Target, the DUF3263 domain-containing protein from Rhodococcus: MRRPAPARRYTAYSGFAGIRLREERELVTFAARWYPFGGASAEDIMLTFGLQPSLYYTRLGHVLDHHTSNELGVSPEMHSLLRKRCRVHRCR

Starting antibody Fv, numbered sequentially along each chain: VH: EVQLQQSGPELEKPGASVKISCKASGYTFTDQGINWVKQSNGKSLEWIGNIIAIIDYTSYNQKFKGRATLTVDKSSSTAYMQLKSLTSEDSAVYYCARAGGAGKPKFYWGQGTTLTVSS VL: DIQMTQSPASLSASVGETVTITCRASKNIDNAVAWYQQKQGKSPQLLVYNANYLGEGVPSRFSGSGSGTQFSLKINSLQPEDFGSYYCQHVDVFSWTFGGGTKLEIK

The predicted pose of the binder on its target:
């Protein structure tokens, strides 16, 4: 009851480019929020996205590779950091 | 286990420069920044700046911009903070620190380096 | 550009009491707050991150709360090892800002 509803799952359906980009921004924003603290836990990733960490980081890496920092609403430095994290940490 | 080992105490004259080192052990440098913090009179904590070596990024507190220089030697896993044009107000303990750990964060702090600038 | 205003600057309390330390941010920083404990002669140690998550190994008598511009650290049932200094911090990947600190002394 007190826990916020889970974010929309990336499983079934993304009918509009605007909706898909919004969901992709959520992946990036979540990663950016937790980055200063060493990254999000597996539990927080599962509760937020319904994903195992390996899949989450794979999708995050894909999103960062195919969108600019401006499209994703993060600084160029954060965009670069998150891309490096996905590669250095085996897209955890 | 990650440790940050800082260089030893410094005694300097006004106008001089000092360079403090912070060597990481147990880990190679990662995508996390090395932050530098000044503690005056055993109380006030001031952020000096951050260096993120993997993306060649530095940022500085405006108070220290132009006087502080942050660098990293990746081959020795050592970060450096140089402070020039010293005054007695620079007398303080200086820390290096970084975030780390998968899952729950751990923040790793060096043991501190005491700088005394005699007036 | 973010200011963190921490209060009180000092606080006296007895073992077994509950104390609360507060921080106000000059802008909305969501939950980007950490709390540290620093004992005399030692480096700071993380207590709380993202406003209300406990650091590894931190006793459950510590708790953090708040969001936006108002944040608190609460210490229930003070123990002798809890006396020392406490700092709030706005945590960002690219910059840090500290509150002025609170010295917690035994009454």
């Amino acid at each position: 009851m007190r826990r916020p509803a889970p974010a929309r799952r990336y499983t079934a359906y993304s009918g509009f480019a605007g909706i898909r980009l919004r969901e992709e921004r959520e992946l990036v924003t979540f990663a950016a929020r937790w980055y200063p603290f060493g990254g999000a836990s597996a539990e927080d990733i599962m509760l937020t996205f319904g994903l195992q960490p390996s899949l989450y980081y794979t999708r995050l890496g894909h999103v960062l590779d195919h969108h600019t920092s401006n499209e994703l609403g993060v600084s160029p430095e954060m965009h670069s950091l998150l891309r490096k994290r996905c590669r250095v940490h085996r897209c955890r | 286990e990650v440790q940050l080992q800082q260089s030893g105490p410094e005694l300097e004259k006004p106008g001089a420069s000092v360079k403090i080192s912070c060597k990481a052990s147990g880990y190679t440098f990662t995508d996390q920044g090395i932050n530098w913090v000044k503690q005056s009179n055993g109380k006030s904590l001031e952020w000096i700046g951050n260096i993120i070596a993997i993306i060649d990024y530095t940022s500085y507190n405006q108070k220290f911009k132009g006087r502080a220089t942050l660098t990293v030697d990746k081959s020795s896993s050592t970060a450096y903070m140089q402070l020039k044009s010293l005054t007695s107000e620079d007398s303080a303990v200086y820390y290096c620190a970084r975030a780390g750990g998968a899952g729950k964060p751990k923040f790793y702090w060096g043991q501190g380096t005491t700088l005394t600038v005699s007036s | 550009d973010i200011q963190m205003t921490q209060s009180p600057a000092s606080l006296s309390a007895s073992v077994g009491e509950t104390v609360t330390i507060t921080c106000r941010a000059s802008k909305n920083i969501d939950n980007a707050v950490a709390w540290y404990q620093q004992k005399q002669g030692k480096s700071p140690q993380l207590l709380v991150y993202n406003a209300n998550y406990l650091g590894e190994g931190v006793p459950s008598r510590f708790s953090g709360s708040g969001s936006g511009t108002q944040f608190s650290l609460k210490i229930n049932s003070l123990q002798p090892e809890d006396f020392g200094s406490y700092y709030c911090q706005h945590v960002d990947v690219f910059s840090w800002t500290f509150g002025g600190g609170t010295k917690l002394e035994i009454k």

All structures here, and all gains, losses and ties, are computed rather than measured.

## Mutant 1

Heavy-chain Asp31Glu has a negative predicted binding outlook. In CDR-H1, Asp31 rests against target Tyr35 and forms a backbone hydrogen bond to it. Glutamate keeps the charge but is longer, and the mutant cannot be docked reliably, suggesting that charge alone is insufficient here.

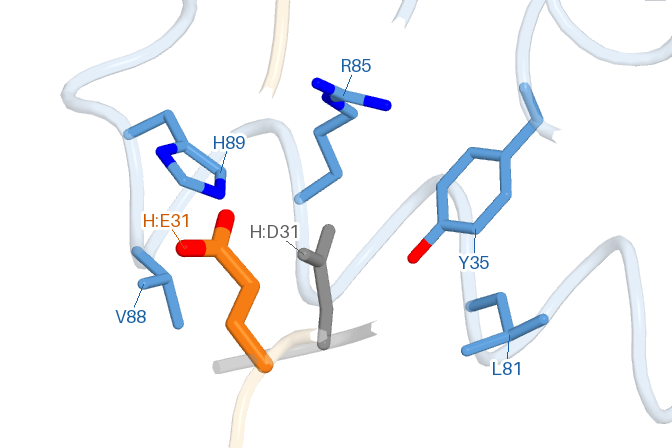
Heavy-chain Asp31Glu overlaid on the parent's pose, with the old side chain gray, the new one orange, and target residues including Tyr35 and Arg85 blue. Only one of the repeated predictions is pictured each time, with dashes for its possible hydrogen bonds; the text counts only contacts that most of the models share.

## Mutant 2

With heavy-chain Pro105Met, predicted binding stays put. In CDR-H3, proline touches target Phe37, while the longer methionine also reaches Trp34. Heavy-chain Gln32 picks up target Gly38, and heavy-chain Ile54 picks up Val88, yet the extra contacts bring no clear benefit.

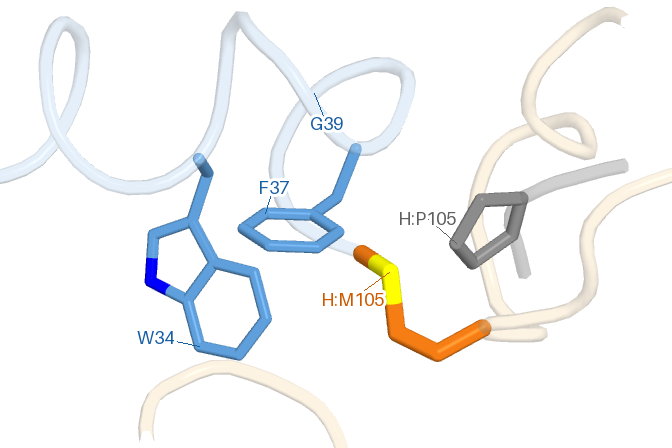
Heavy-chain Pro105Met with target Trp34, Phe37 and Gly39.

## Mutant 3

If the heavy chain acquires Asp31Val, the complex is expected to be less stable. Valine is branched and uncharged, and again no dependable pose emerges to replace aspartate's hold on target Tyr35. This site may need both a short side chain and an acidic one.

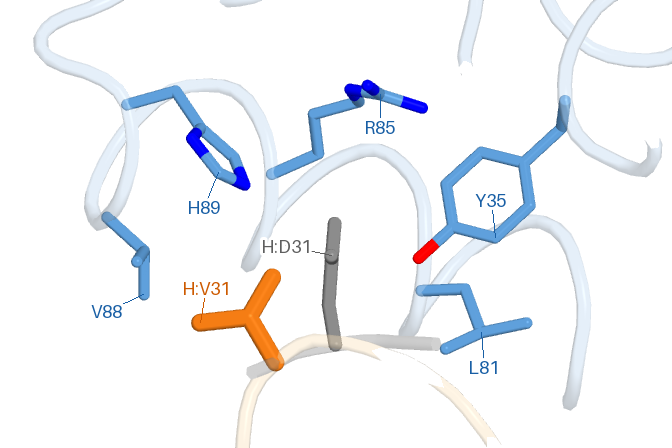
Heavy-chain Asp31Val overlaid on the parent's pose, near target Tyr35 and Arg85.

## Mutant 4

Light-chain Val93Thr is predicted to leave the antibody binding more tightly. In CDR-L3, valine lies against target Tyr35, Pro36 and Met78. Threonine, similar in shape but carrying a hydroxyl, keeps Tyr35 and Met78 and loses Pro36. These contacts do not explain the gain. This mutant becomes the parent.

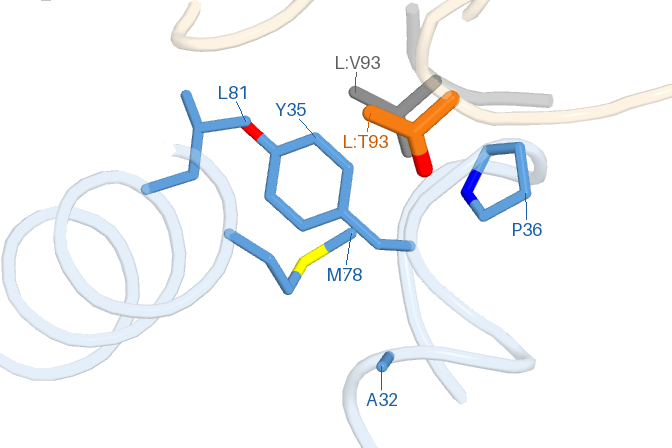
Light-chain Val93Thr with target Tyr35, Pro36 and Met78.

## Mutant 5

For heavy-chain Gly100Asp with light-chain Tyr49Arg, the computed outlook is neutral. Heavy-chain position 100 only grazes target Phe37 and Gly38, before and after. At light-chain framework position 49, arginine covers target Trp34 and Phe37 as tyrosine does. Backbone hydrogen bonds appear from heavy-chain Gly101 and Gly103 to target Arg85 and Gly38, respectively, but the parent stays.

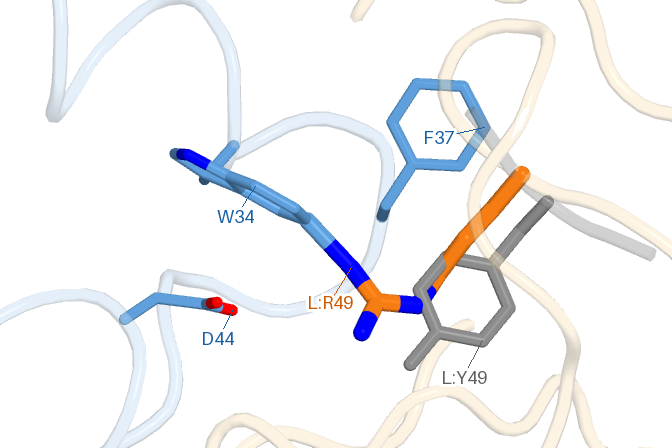
Light-chain Tyr49Arg with target Trp34, Phe37 and Asp44.

## Mutant 6

With heavy-chain Ile54Trp, predicted binding goes up sharply. In CDR-H2, isoleucine touches only target Lys84, whereas tryptophan spans Leu81, Lys84, Arg85 and Val88 along a helix. Its broad ring probably buries the two hydrophobic residues along with the nonpolar stems of the two basic ones. Trp54 is carried forward.

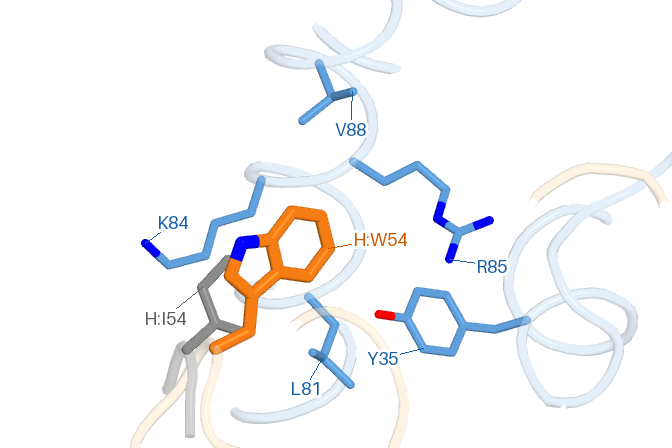
Heavy-chain Ile54Trp with target Leu81, Lys84, Arg85 and Val88.

## Mutant 7

Given heavy-chain Tyr57Lys, the modelled complex is less stable. Both residues lie against target Glu77 from CDR-H2, but lysine forms no salt bridge here. It may be giving up the ring's flat surface for nothing in return. The parent keeps tyrosine.

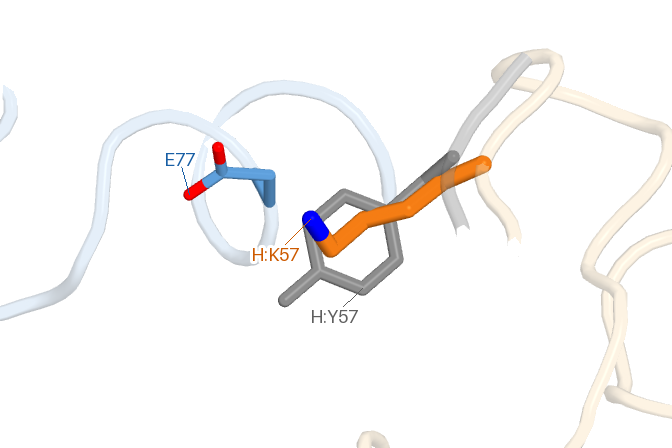
Heavy-chain Tyr57Lys with target Glu77.

## Mutant 8

Heavy-chain Gly101Gln and Pro105Gly together are predicted to tighten binding. Position 101 still only brushes target Phe37 and Gly38, and position 105 loses its Phe37 contact. Elsewhere, heavy-chain Gln32 settles against target Tyr35, light-chain Asn50 reaches Trp34, and light-chain Tyr53 hydrogen-bonds to Asp44, while heavy-chain Ile55 leaves Lys84. A reshaped CDR-H3 may let its neighbors fit better, though neither mutation can be credited alone. Both enter the parent.

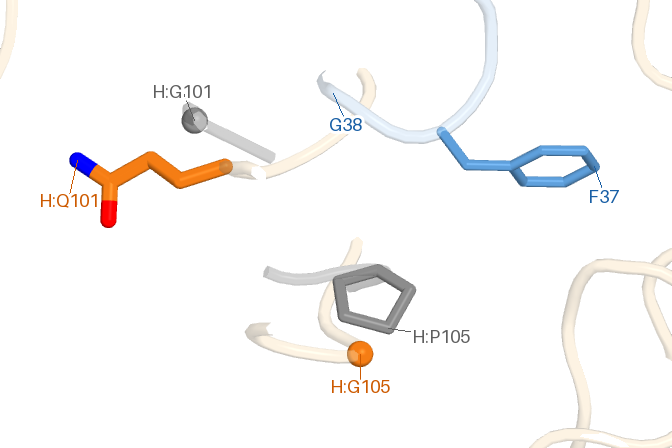
Heavy-chain Gly101Gln and Pro105Gly with target Phe37 and Gly38.

## Mutant 9

For heavy-chain Thr28Ser and Tyr57Lys plus light-chain Asn31Arg, the predicted outlook is positive. Heavy-chain position 28 makes no lasting contact either way. Lys57 lies against target Glu77 and this time forms a salt bridge. Light-chain Asn31, which by now has lost its starting hydrogen bond to target Arg33, becomes an arginine that skims Phe37. The bridge is the obvious change, but this comparison cannot isolate it. All three mutations are kept.

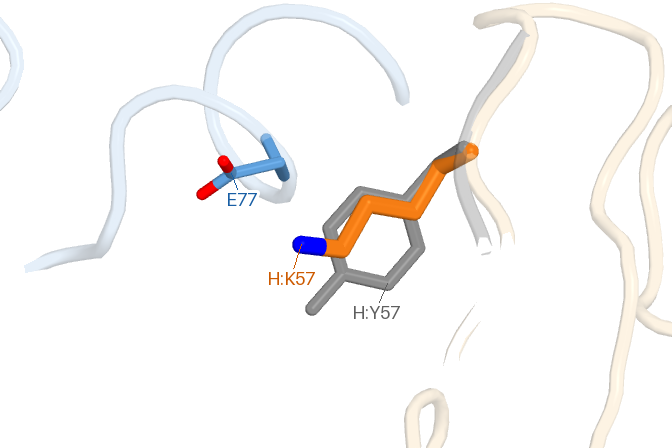
Heavy-chain Tyr57Lys with target Glu77.

## Mutant 10

With the heavy-chain reversion Lys57Tyr, computed binding holds steady. Tyrosine keeps the contact with target Glu77 and gives up the salt bridge. The preceding gain therefore seems to come from the other two mutations, although their contacts do not show how. Lys57 remains in the parent.

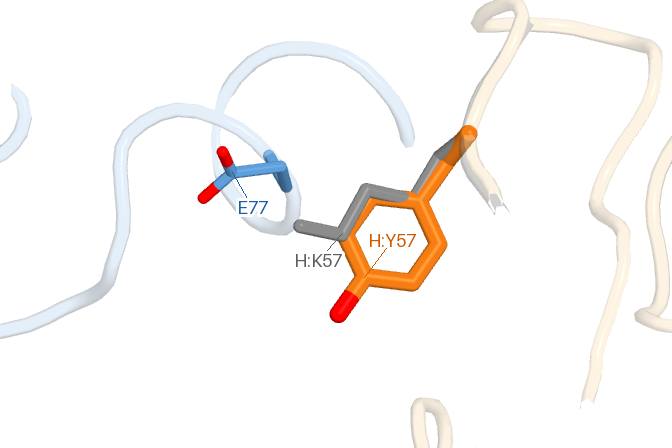
Heavy-chain Lys57Tyr with target Glu77.

## Mutant 11

If the antibody acquires heavy-chain Gln32Arg and light-chain Tyr49Val and Asn50Arg, the complex is expected to be far less stable. Heavy-chain Arg32 trades glutamine's hold on target Tyr35 for a hydrogen bond to the Gly38 backbone and sits close to Arg85. Both light-chain positions still touch target Trp34 and Phe37, but Arg50 also presses against Arg33. Heavy-chain Asp31 loses its Tyr35 hydrogen bond and a salt bridge to Arg85, and heavy-chain Trp54 loses a backbone hydrogen bond to Lys84. Repulsion between arginines is a plausible cause, though the smaller Val49 may contribute.

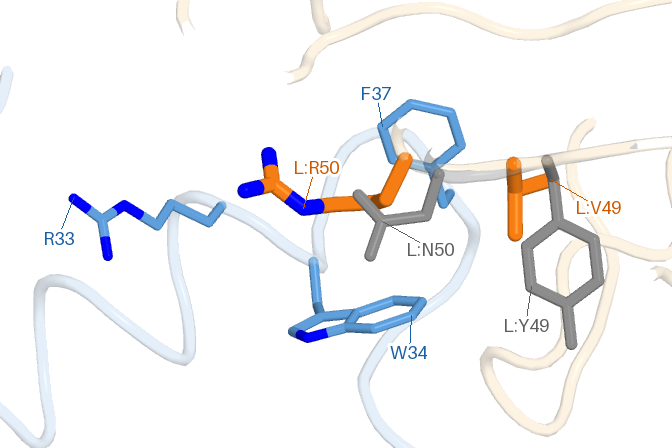
Light-chain Asn50Arg and Tyr49Val with target Arg33, Trp34 and Phe37.

## Mutant 12

Light-chain Tyr53Lys is predicted to leave binding about as tight. In CDR-L2, tyrosine touches target Trp34 and Asp44 and hydrogen-bonds to the latter. Lysine keeps Trp34 and forms a salt bridge with Asp44, while heavy-chain Gln32 loses its hydrogen bond to the target Tyr35 backbone. The changes appear to cancel, and Tyr53 stays.

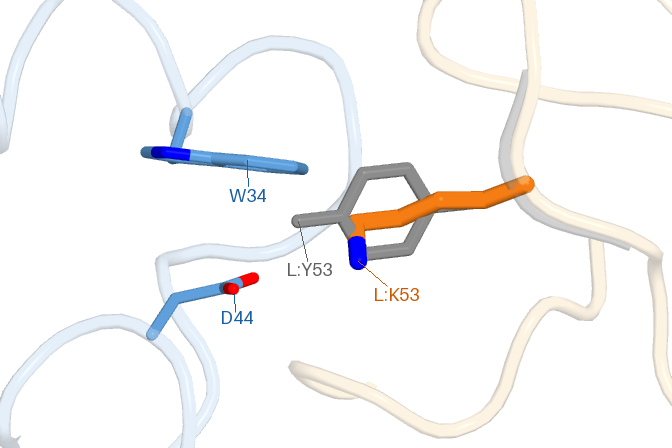
Light-chain Tyr53Lys with target Trp34 and Asp44.

## Mutant 13

For heavy-chain Gln32Asn, Trp54Ile and Gly103Lys, the modelled outlook is negative. The shorter Asn32 leaves target Tyr35 and hydrogen-bonds to Arg85. Ile54 retreats to target Lys84 alone, which heavy-chain Ile55 now also touches. Lys103 loses glycine's faint contact with target Gly39 and Ser41, and heavy-chain Ala102 leaves Gly39. Given mutant 6, losing tryptophan probably explains part of the decline.

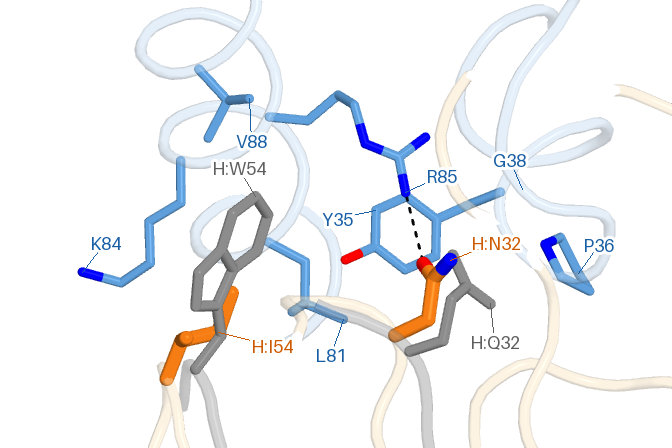
Heavy-chain Trp54Ile and Gln32Asn with target Tyr35, Leu81, Lys84, Arg85 and Val88.

## Mutant 14

With heavy-chain Gly100Ile and light-chain Asn50Thr and Phe94Tyr, predicted binding drops steeply. Heavy-chain Ile100 loses glycine's slight touch on target Phe37 and Gly38, while light-chain Thr50 retains Trp34 and Phe37. Light-chain Tyr94 keeps target Glu77 and Leu81 but loses Met78, and heavy-chain Trp54 loses its hydrogen bond to Lys84. Added bulk in CDR-H3 or the new hydroxyl at 94 could disturb the fit, but these modest changes do not single out a cause.

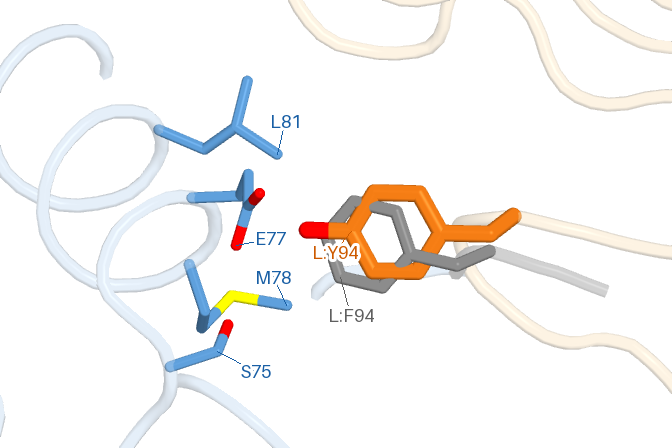
Light-chain Phe94Tyr with target Glu77, Met78 and Leu81.

## Mutant 15

Given light-chain Tyr53Arg, the complex is expected to be about as stable as before. Like lysine, arginine keeps target Trp34 and replaces tyrosine's hydrogen bond to Asp44 with a salt bridge, and heavy-chain Gln32 again loses its bond to Tyr35. The parent is unchanged.

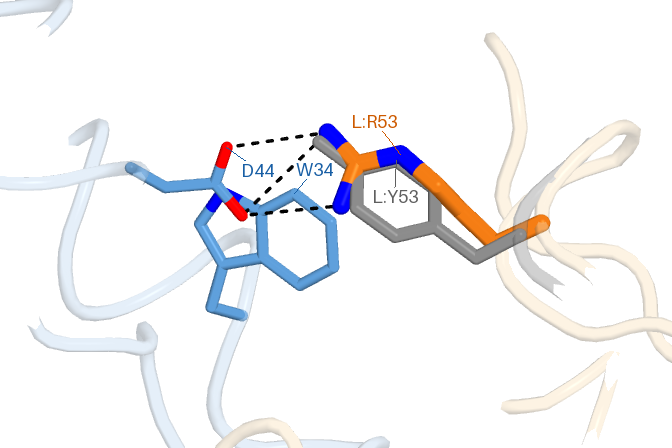
Light-chain Tyr53Arg with target Trp34 and Asp44.

## The resulting design

Mutant 9 is the best overall, with a confidently modelled interface and far better predicted binding than the start. It carries heavy-chain Thr28Ser, Ile54Trp, Tyr57Lys, Gly101Gln and Pro105Gly, and light-chain Asn31Arg and Val93Thr.

Final sequence: VH: EVQLQQSGPELEKPGASVKISCKASGYSFTDQGINWVKQSNGKSLEWIGNIIAWIDKTSYNQKFKGRATLTVDKSSSTAYMQLKSLTSEDSAVYYCARAGQAGKGKFYWGQGTTLTVSS VL: DIQMTQSPASLSASVGETVTITCRASKNIDRAVAWYQQKQGKSPQLLVYNANYLGEGVPSRFSGSGSGTQFSLKINSLQPEDFGSYYCQHVDTFSWTFGGGTKLEIK

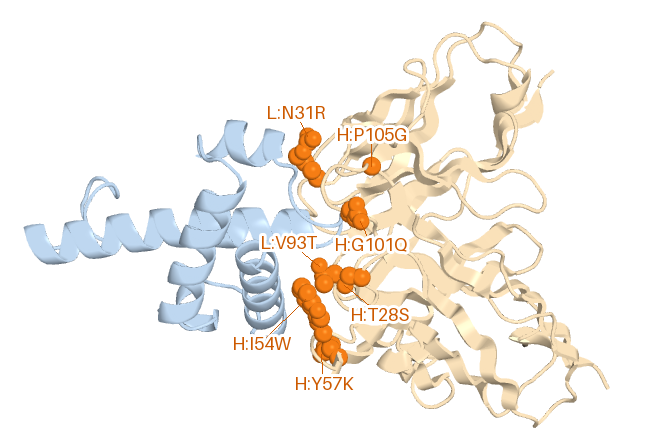
The final complex, with the target pale blue, the antibody pale orange and side chains that differ from the start as orange spheres.

## What the target wants

The predictions favor covering two patches. On the target helix bearing Leu81, Lys84, Arg85 and Val88, a large aromatic at heavy-chain 54 gives the clearest single gain. Heavy-chain Ile52 and Ile55 and light-chain Phe94 add hydrophobic cover over Leu81.

The other patch runs from target Trp34 to Phe37. Heavy-chain Asp31 and Gln32 hydrogen-bond to Tyr35, and threonine is preferred to valine at neighboring light-chain 93. Light-chain Tyr49, Asn50 and Val91 and heavy-chain Phe107 surround Phe37.

Salt bridges to the target's acidic residues appear optional. Tyrosine, lysine and arginine fare alike at light-chain 53, opposite Asp44, and lysine at heavy-chain 57, opposite Glu77, at best matches tyrosine.

The predictions argue against glutamate or valine at heavy-chain 31 and against shrinking Trp54. More tentatively, since these mutations come only in combinations, they disfavor positive charge next to target Arg33 or Arg85, and the joint introduction of heavy-chain Ile100 with light-chain Thr50 and Tyr94.